# Lecture Notes: A Three-Helix Minibinder on a HEPN-Domain Target

The target is a bacterial RiboL-PSP-HEPN domain-containing protein.

Target sequence: MDYATLERDEFDAVVTGELTHYALWLEGGLDSLLCDYFLGETPRRADFLRLLLQREGLSFQDKLGIVRAMLPLFGEHAESVDLPDLLKRVDEFRMLRNALAHGRDVSEPGAGFQISIEVISRSGKEKIITITPESHAEKMRKLEELLEAVQNARKHLREKCGRG

Starting binder sequence: SGGEFFNRHERPLDNFPDVSREMLEFLRSWLKNILIGLRRRIDRYKASGGDSSEIAKLESYADRLVELIEKVEEKLAELDEDDQ

Every structure and every verdict on binding below is a computed prediction, with no experiment behind it.

## The interhelix loop and the binder's N-terminus

The first design carried two changes, F16→P in the loop between helices 1 and 2, and M23→Q near the start of helix 2. Given this pair, the model would expect binding that is diminished relative to the incumbent, here the starting binder, which therefore stayed in place. Binder F16 had packed against target W25, L147 and Q151, and binder M23 against target L24 and W25. In the new model, P16 held no lasting contact, Q23 kept only L24, and the whole binder sat differently on the target. Proline has no aromatic ring to offer W25, which may have contributed, but the two changes cannot be separated.

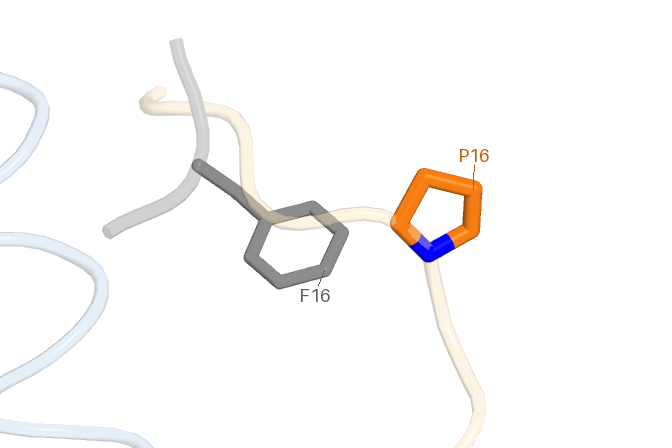
Close-up of F16→P, with the old side chain in gray and the new one in orange; no target residue lies close enough to be drawn. The close-ups each come from a single predicted structure, whose polar contacts are dashed; only those that persist from model to model count as bonds in the text.

The next design paired G3→L, at the start of helix 1, with R41→N, far along helix 2. G3→L and R41→N vs. the incumbent: predicted to be about equivalent, so nothing was carried forward. Position 3 only grazed target M1 before and after. The R41 side chain had bonded to the backbone of target T5, packed on E7 and E10, and formed a salt bridge with E10; N41 kept just a hydrogen bond to E10. Elsewhere, binder F6 now packed on target M1 and binder K57 formed a salt bridge with target D2, while binder H9 lost its packing on target Y22. These gains may have offset the losses.

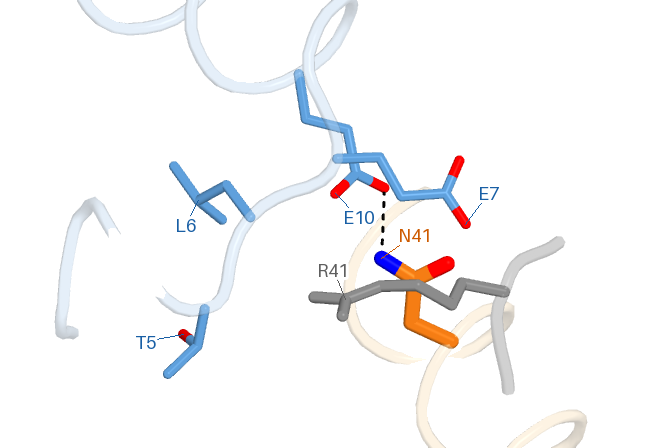
Close-up of R41→N, with target residues T5, L6, E7 and E10 in blue.

Then came a single change in the loop, P17→W. The binder bearing it was predicted to stick to the target far worse than the incumbent, which was kept. P17 is a compact residue that had packed on target R154. With tryptophan there, the model could not settle on a trustworthy placement, so no new contacts can be read. A likely reason is bulk: tryptophan is much larger than proline.

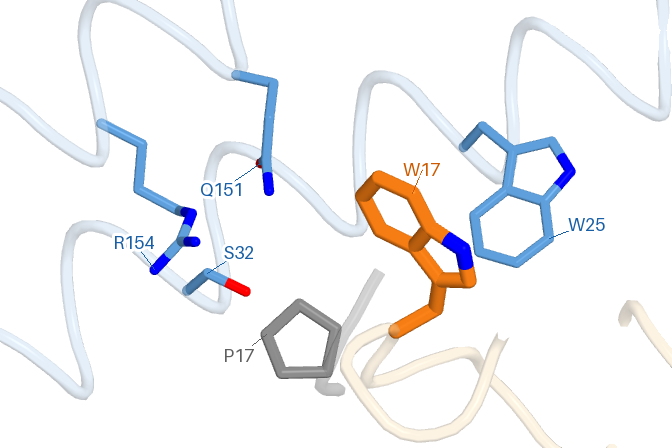
Close-up of P17→W, laid onto the earlier design's pose, with target residues W25, S32, Q151 and R154.

The following design returned to the neighboring loop position with F16→H. In this binder, the change was not predicted to alter binding appreciably, and the incumbent remained. H16 still packed on target W25 and Q151 and added a hydrogen bond to Q151, but lost L147. Binder R8 also lost its packing on target E144, and binder D18 its packing on L49. Histidine is smaller than phenylalanine but still aromatic, which may be why it could keep its place beside W25.

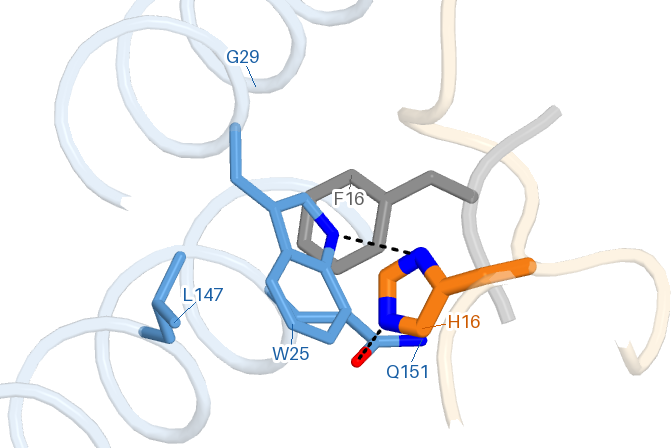
Close-up of F16→H, with target residues W25, G29, L147 and Q151.

## The start of helix 2 and the charged flank

The next change was E22→Y, at the start of helix 2. Given E22→Y, the model would expect binding that is essentially unaltered, and the incumbent held. E22 had only brushed target L24, whereas Y22 packed against it. Tyrosine offers a larger surface to a greasy neighbor, yet this extra contact brought no predicted gain.

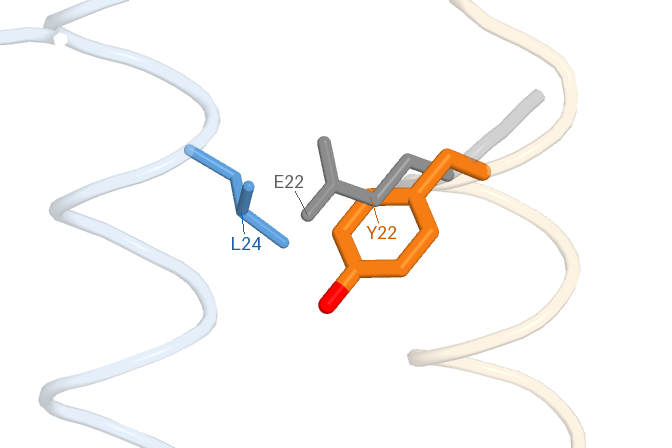
Close-up of E22→Y, with target residue L24.

Another design combined G2→Q, in the N-terminal loop, with R41→H on helix 2. G2→Q and R41→H vs. the incumbent: predicted to be weaker, so neither was kept. G2 had shared a backbone-to-backbone hydrogen bond with target M1, and Q2 merely grazed that residue. H41 held none of R41's contacts with target T5, E7 and E10. Binder I34 also lost its packing on target V14, and binder R44 its salt bridge with target E7. Histidine is shorter than arginine and often uncharged, which may have cost the link to E10, though the share owed to each change is unknown.

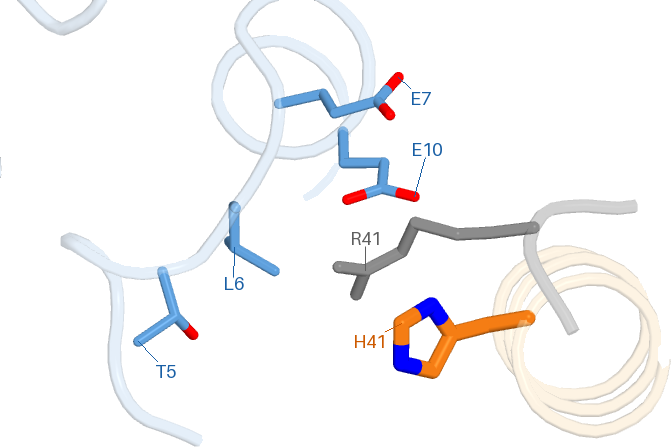
Close-up of R41→H, with target residues T5, L6, E7 and E10.

Helix 1 was next, with R8→Q. The binder bearing this change was predicted to stick to the target far worse than the incumbent, which stayed. R8 had been the busiest residue in the interface. Its side chain bonded to target Y3 and formed salt bridges with E18 and E144, its backbone bonded to Y22, and it packed on Y22, M140 and E144. Q8 kept no stable contact, and the binder moved to a different pose. Glutamine is polar but uncharged, so it cannot form salt bridges with two target glutamates, a probable source of the loss.

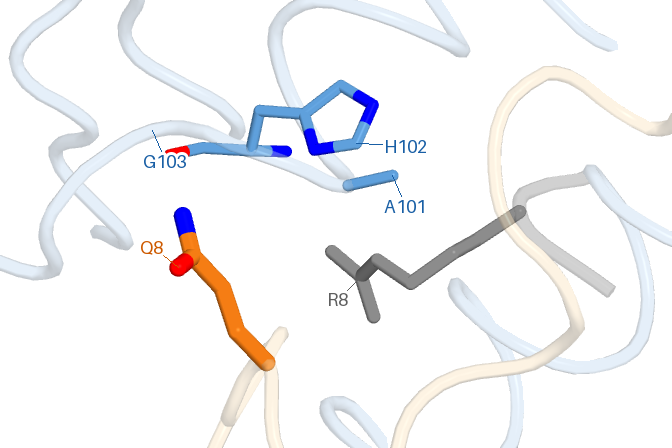
Close-up of R8→Q, with the old binder laid onto the new pose and target residues A101, H102 and G103.

Two changes on helix 2 followed together, L27→D and W30→Q. In this binder, the pair was predicted to leave binding about where it was, and the incumbent was retained. L27 had packed on target H21, and D27 hydrogen-bonded to it instead. The W30 side chain had bonded to the backbone of target A13 and packed on V14, G17 and E18; Q30 kept only G17. Binder F6 gained packing on target M1 and binder E22 on target L24, but R8 lost its backbone bond to and packing on Y22, along with its salt bridge to E144. The contact changes look unfavorable overall, so they do not explain the even result.

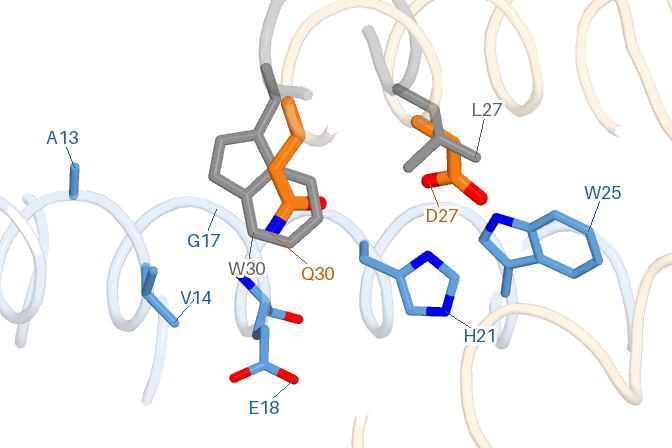
Close-up of L27→D and W30→Q, with target residues A13, V14, G17, E18, H21 and W25.

The loop's aromatic position came up again with F16→E. Given F16→E, the model would expect binding that is strongly diminished, and the incumbent was unchanged. E16 held none of the packing on target W25, L147 and Q151, and the binder settled in another pose. A plausible reason is that a charged, non-aromatic side chain is poorly suited to a site lined by tryptophan and leucine.

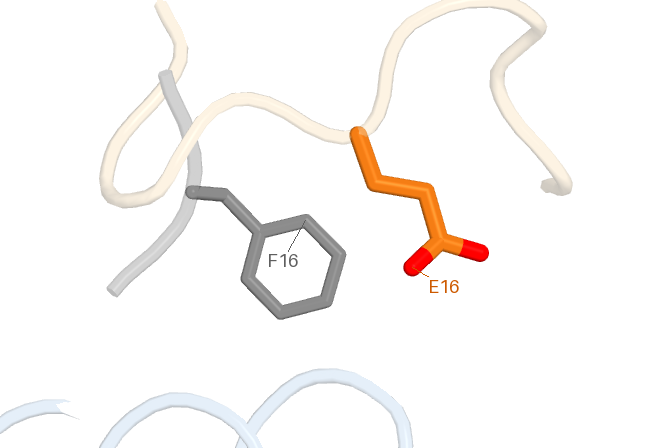
Close-up of F16→E, with the old binder laid onto the new pose; no target residue lies close enough to be drawn.

## The edge of helix 2 and the aromatic on helix 1

Position 22 was revisited with E22→Q. E22→Q vs. the incumbent: predicted to be stronger, so this design became the new incumbent and Q22 was carried forward. The contacts do not explain why. Q22 brushed target L24 just as lightly as E22 had. The change removes a negative charge, but so did E22→Y, without a predicted gain, so charge alone is not a sufficient account.

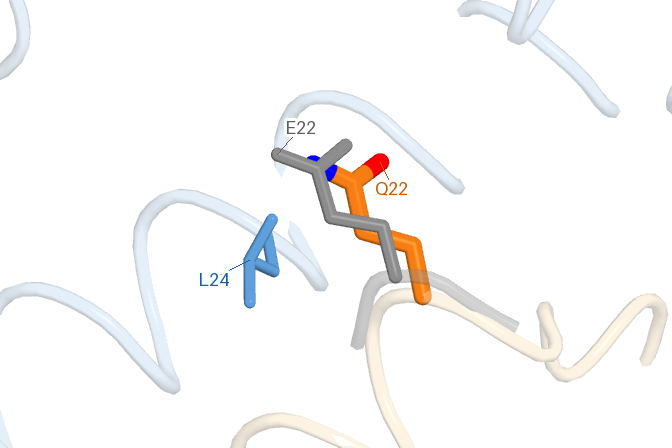
Close-up of E22→Q, with target residue L24.

On this new background came F5→Y, near the start of helix 1. The binder bearing it was predicted to stick to the target far worse than the incumbent, and the change was dropped. F5 had packed on target M1, V14 and E18. Y5 kept M1 and E18, added packing on Y3 and a hydrogen bond to E18, but lost V14. Binder G2 lost its backbone bond to target M1, and binder H9 its packing on target Y22; binder E4 also moved away from the like-charged target E144. Tyrosine's extra hydroxyl may suit the greasy part of this site poorly, but the contacts do not fully account for so large a drop.

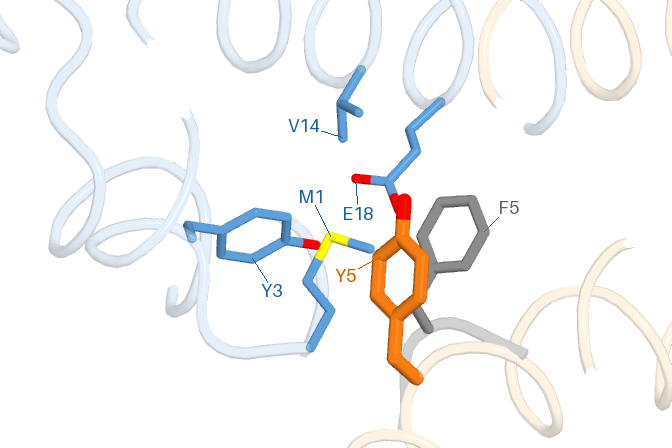
Close-up of F5→Y, with target residues M1, Y3, V14 and E18.

The next pair was D18→E in the loop and L38→E on helix 2. In this binder, the two changes were predicted to reduce binding, and the incumbent stayed. D18 had hydrogen-bonded to target S32, formed a salt bridge with R45 and packed on L49, while L38 had just touched target E10. Neither new glutamate held a stable contact, and the pose shifted. Glutamate keeps the charge of aspartate but is longer, so a poorer fit at position 18 is possible; the negative charge added at position 38 is an equally open suspect.

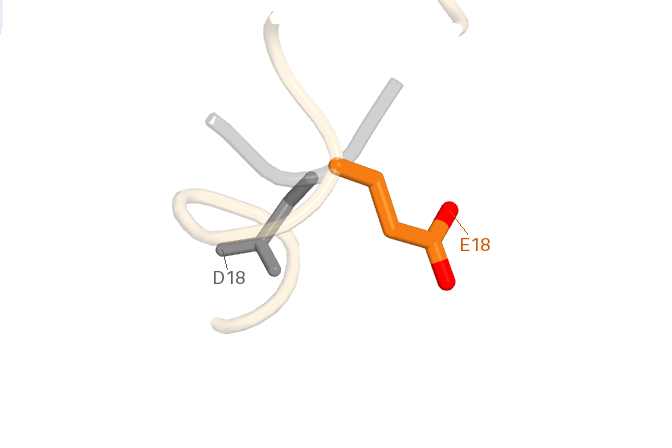
Close-up of D18→E, with the old binder laid onto the new pose; no target residue lies close enough to be drawn.

Another pair joined F5→M on helix 1 to L38→K on helix 2. Given these two changes, the model would expect binding that is greatly diminished, and the incumbent was kept. M5 lost the packing on target M1, V14 and E18, K38 made no lasting contact, and the binder took up a different pose. Methionine is greasy but not aromatic, which may matter at position 5, although the lysine came with it and the blame cannot be assigned.

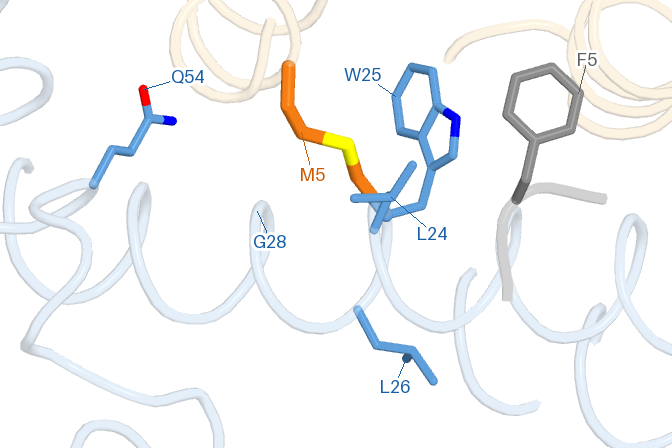
Close-up of F5→M, with the old binder laid onto the new pose and target residues L24, W25, L26, G28 and Q54.

## The loop aromatic, the far half of helix 2 and the end of helix 1

Next, F16→Y in the loop was combined with L38→I on helix 2. F16→Y and L38→I vs. the incumbent: predicted to be stronger, so both were carried forward in a new incumbent. Y16 kept the packing on target W25, L147 and Q151. I38 lightly touched target M1 and L6 as well as E10. Binder M23 gained packing on target H21, and the binder Y61 side chain bonded to the backbone of target D2, while binder I34 lost its packing on A13 and binder E4 no longer sat near the like-charged E144. Tyrosine preserves the aromatic ring, consistent with the retained packing, but the gain belongs to the pair.

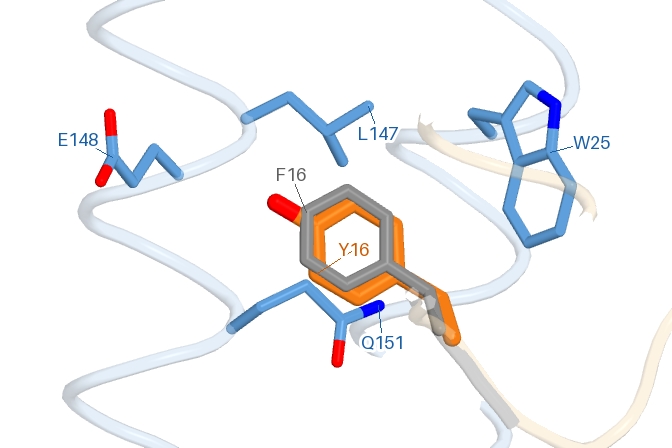
Close-up of F16→Y, with target residues W25, L147, E148 and Q151.

Two more helix 2 changes came together, W30→E and R41→L. The binder bearing them was predicted to stick to the target far worse than the incumbent, which remained. The model gave no reliable placement, so the fate of W30's contacts with target A13, V14, G17 and E18, and of R41's with T5, E7 and E10, cannot be traced. Charge offers a likely reason: one change adds a negative charge near target E18, and the other removes a positive one near E7 and E10.

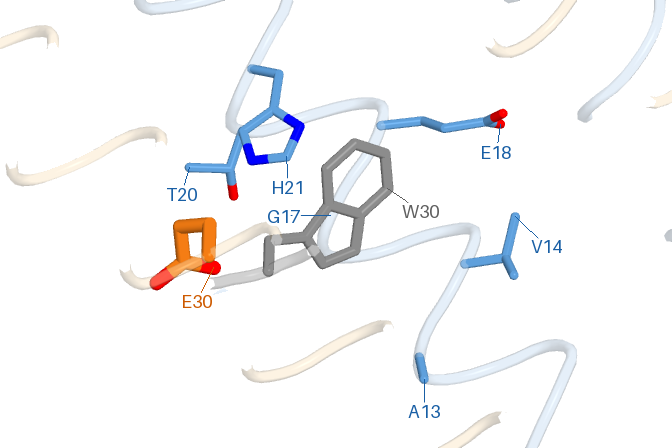
Close-up of W30→E, with target residues A13, V14, G17, E18, T20 and H21.

Toward the end of helix 1, the next design carried L13→M. In this binder, the change was predicted to reduce binding sharply, and the incumbent was retained. L13 had only skimmed target W25; M13 skimmed R154 instead, in a different overall pose. Both side chains are greasy and similar in size, and so slight a contact does not explain so large a loss.

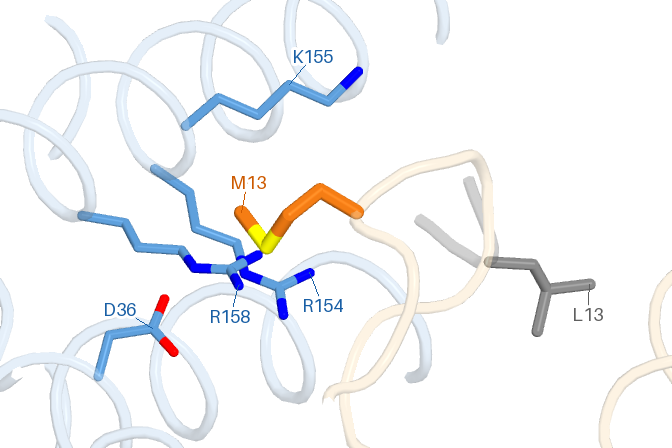
Close-up of L13→M, with the old binder laid onto the new pose and target residues D36, R154, K155 and R158.

The loop aspartate was then changed alone, D18→S. Given D18→S, the model would expect binding that is greatly diminished, and the incumbent stayed. The hydrogen bond to target S32, the salt bridge with R45 and the packing on L49 all disappeared; S18 only grazed L24 and E27 in a new pose. Serine has no charge with which to pair with R45, a likely part of the loss.

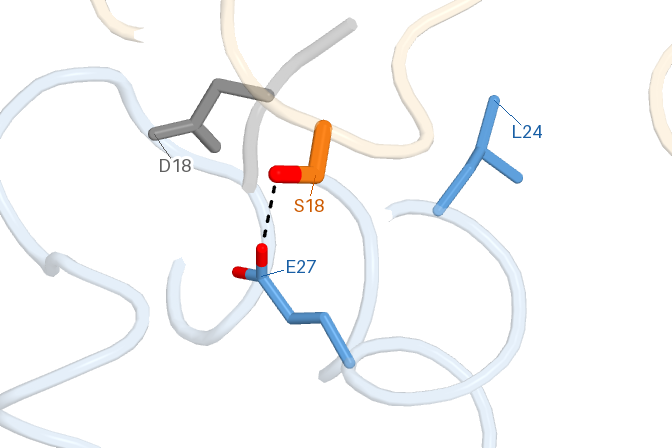
Close-up of D18→S, with the old binder laid onto the new pose and target residues L24 and E27.

On helix 2, the next change was R41→K. R41→K vs. the incumbent: predicted to be about equivalent, so R41 was kept. K41 held the salt bridge with target E10 but lost the bond to the T5 backbone and the packing on E7 and E10. Binder F5 and I34 also lost packing on target V14, and binder F6 on M1. Lysine retains the positive charge, which may be enough to hold the position.

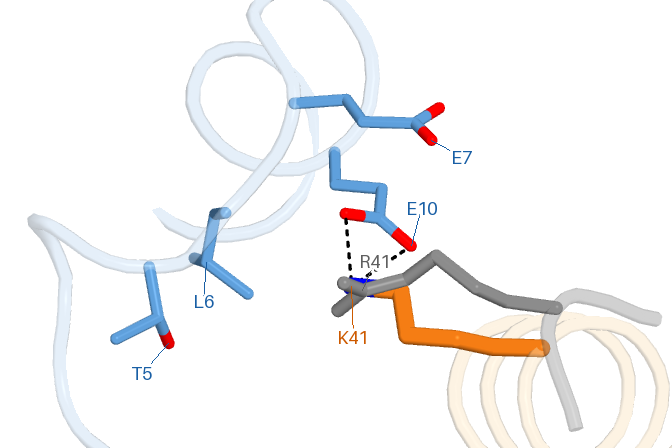
Close-up of R41→K, with target residues T5, L6, E7 and E10.

## The assembled interface

The best design overall was the one that combined E22→Q, F16→Y and L38→I. It was predicted to bind far better than the starting binder, with a confidently modeled interface.

Final binder sequence: SGGEFFNRHERPLDNYPDVSRQMLEFLRSWLKNILIGIRRRIDRYKASGGDSSEIAKLESYADRLVELIEKVEEKLAELDEDDQ

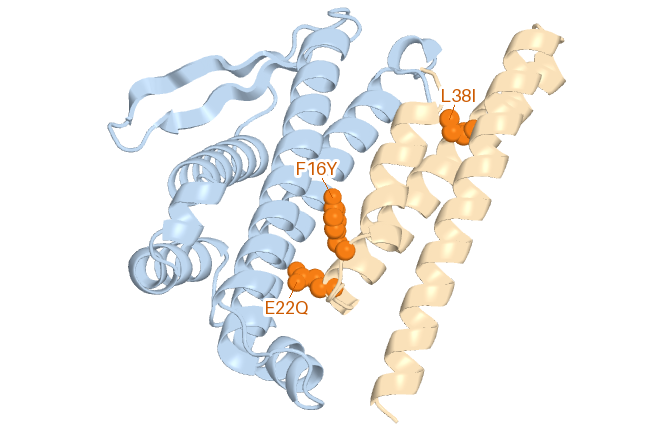
The whole final complex, with the target in pale blue, the binder in pale orange and the side chains that differ from the start as orange spheres.

## What this target wants from a binder

At binder position 16, the predictions favor an aromatic side chain against target W25 and Q151. Phenylalanine, histidine and tyrosine all served, tyrosine being part of an improved pair, while glutamate failed alone and proline failed alongside another change. Next to it, position 17 favors compact proline over bulky tryptophan.

Position 18 favors aspartate, facing target S32 and R45. Serine failed alone; glutamate also lost ground, but in a pair. Position 8 favors arginine, whose positive charge meets target E18 and E144, and neutral glutamine was a poor substitute.

Position 5 favors phenylalanine. Tyrosine failed alone, and methionine failed beside L38→K. Position 13 favors leucine over methionine, for reasons the contacts leave unclear.

At position 41, a side chain that can reach target E10 seems sufficient: lysine held level alone, as did asparagine in a pair. Histidine and leucine appeared only in losing pairs. Position 30 tolerated glutamine alongside L27→D, but glutamate, paired with R41→L, is best avoided near target E18.

At position 22, glutamine is favored, though its benefit is unexplained. At position 38, isoleucine belonged to an improved pair and the charged residues to losing ones, so a greasy side chain is the safer choice, not a proven one.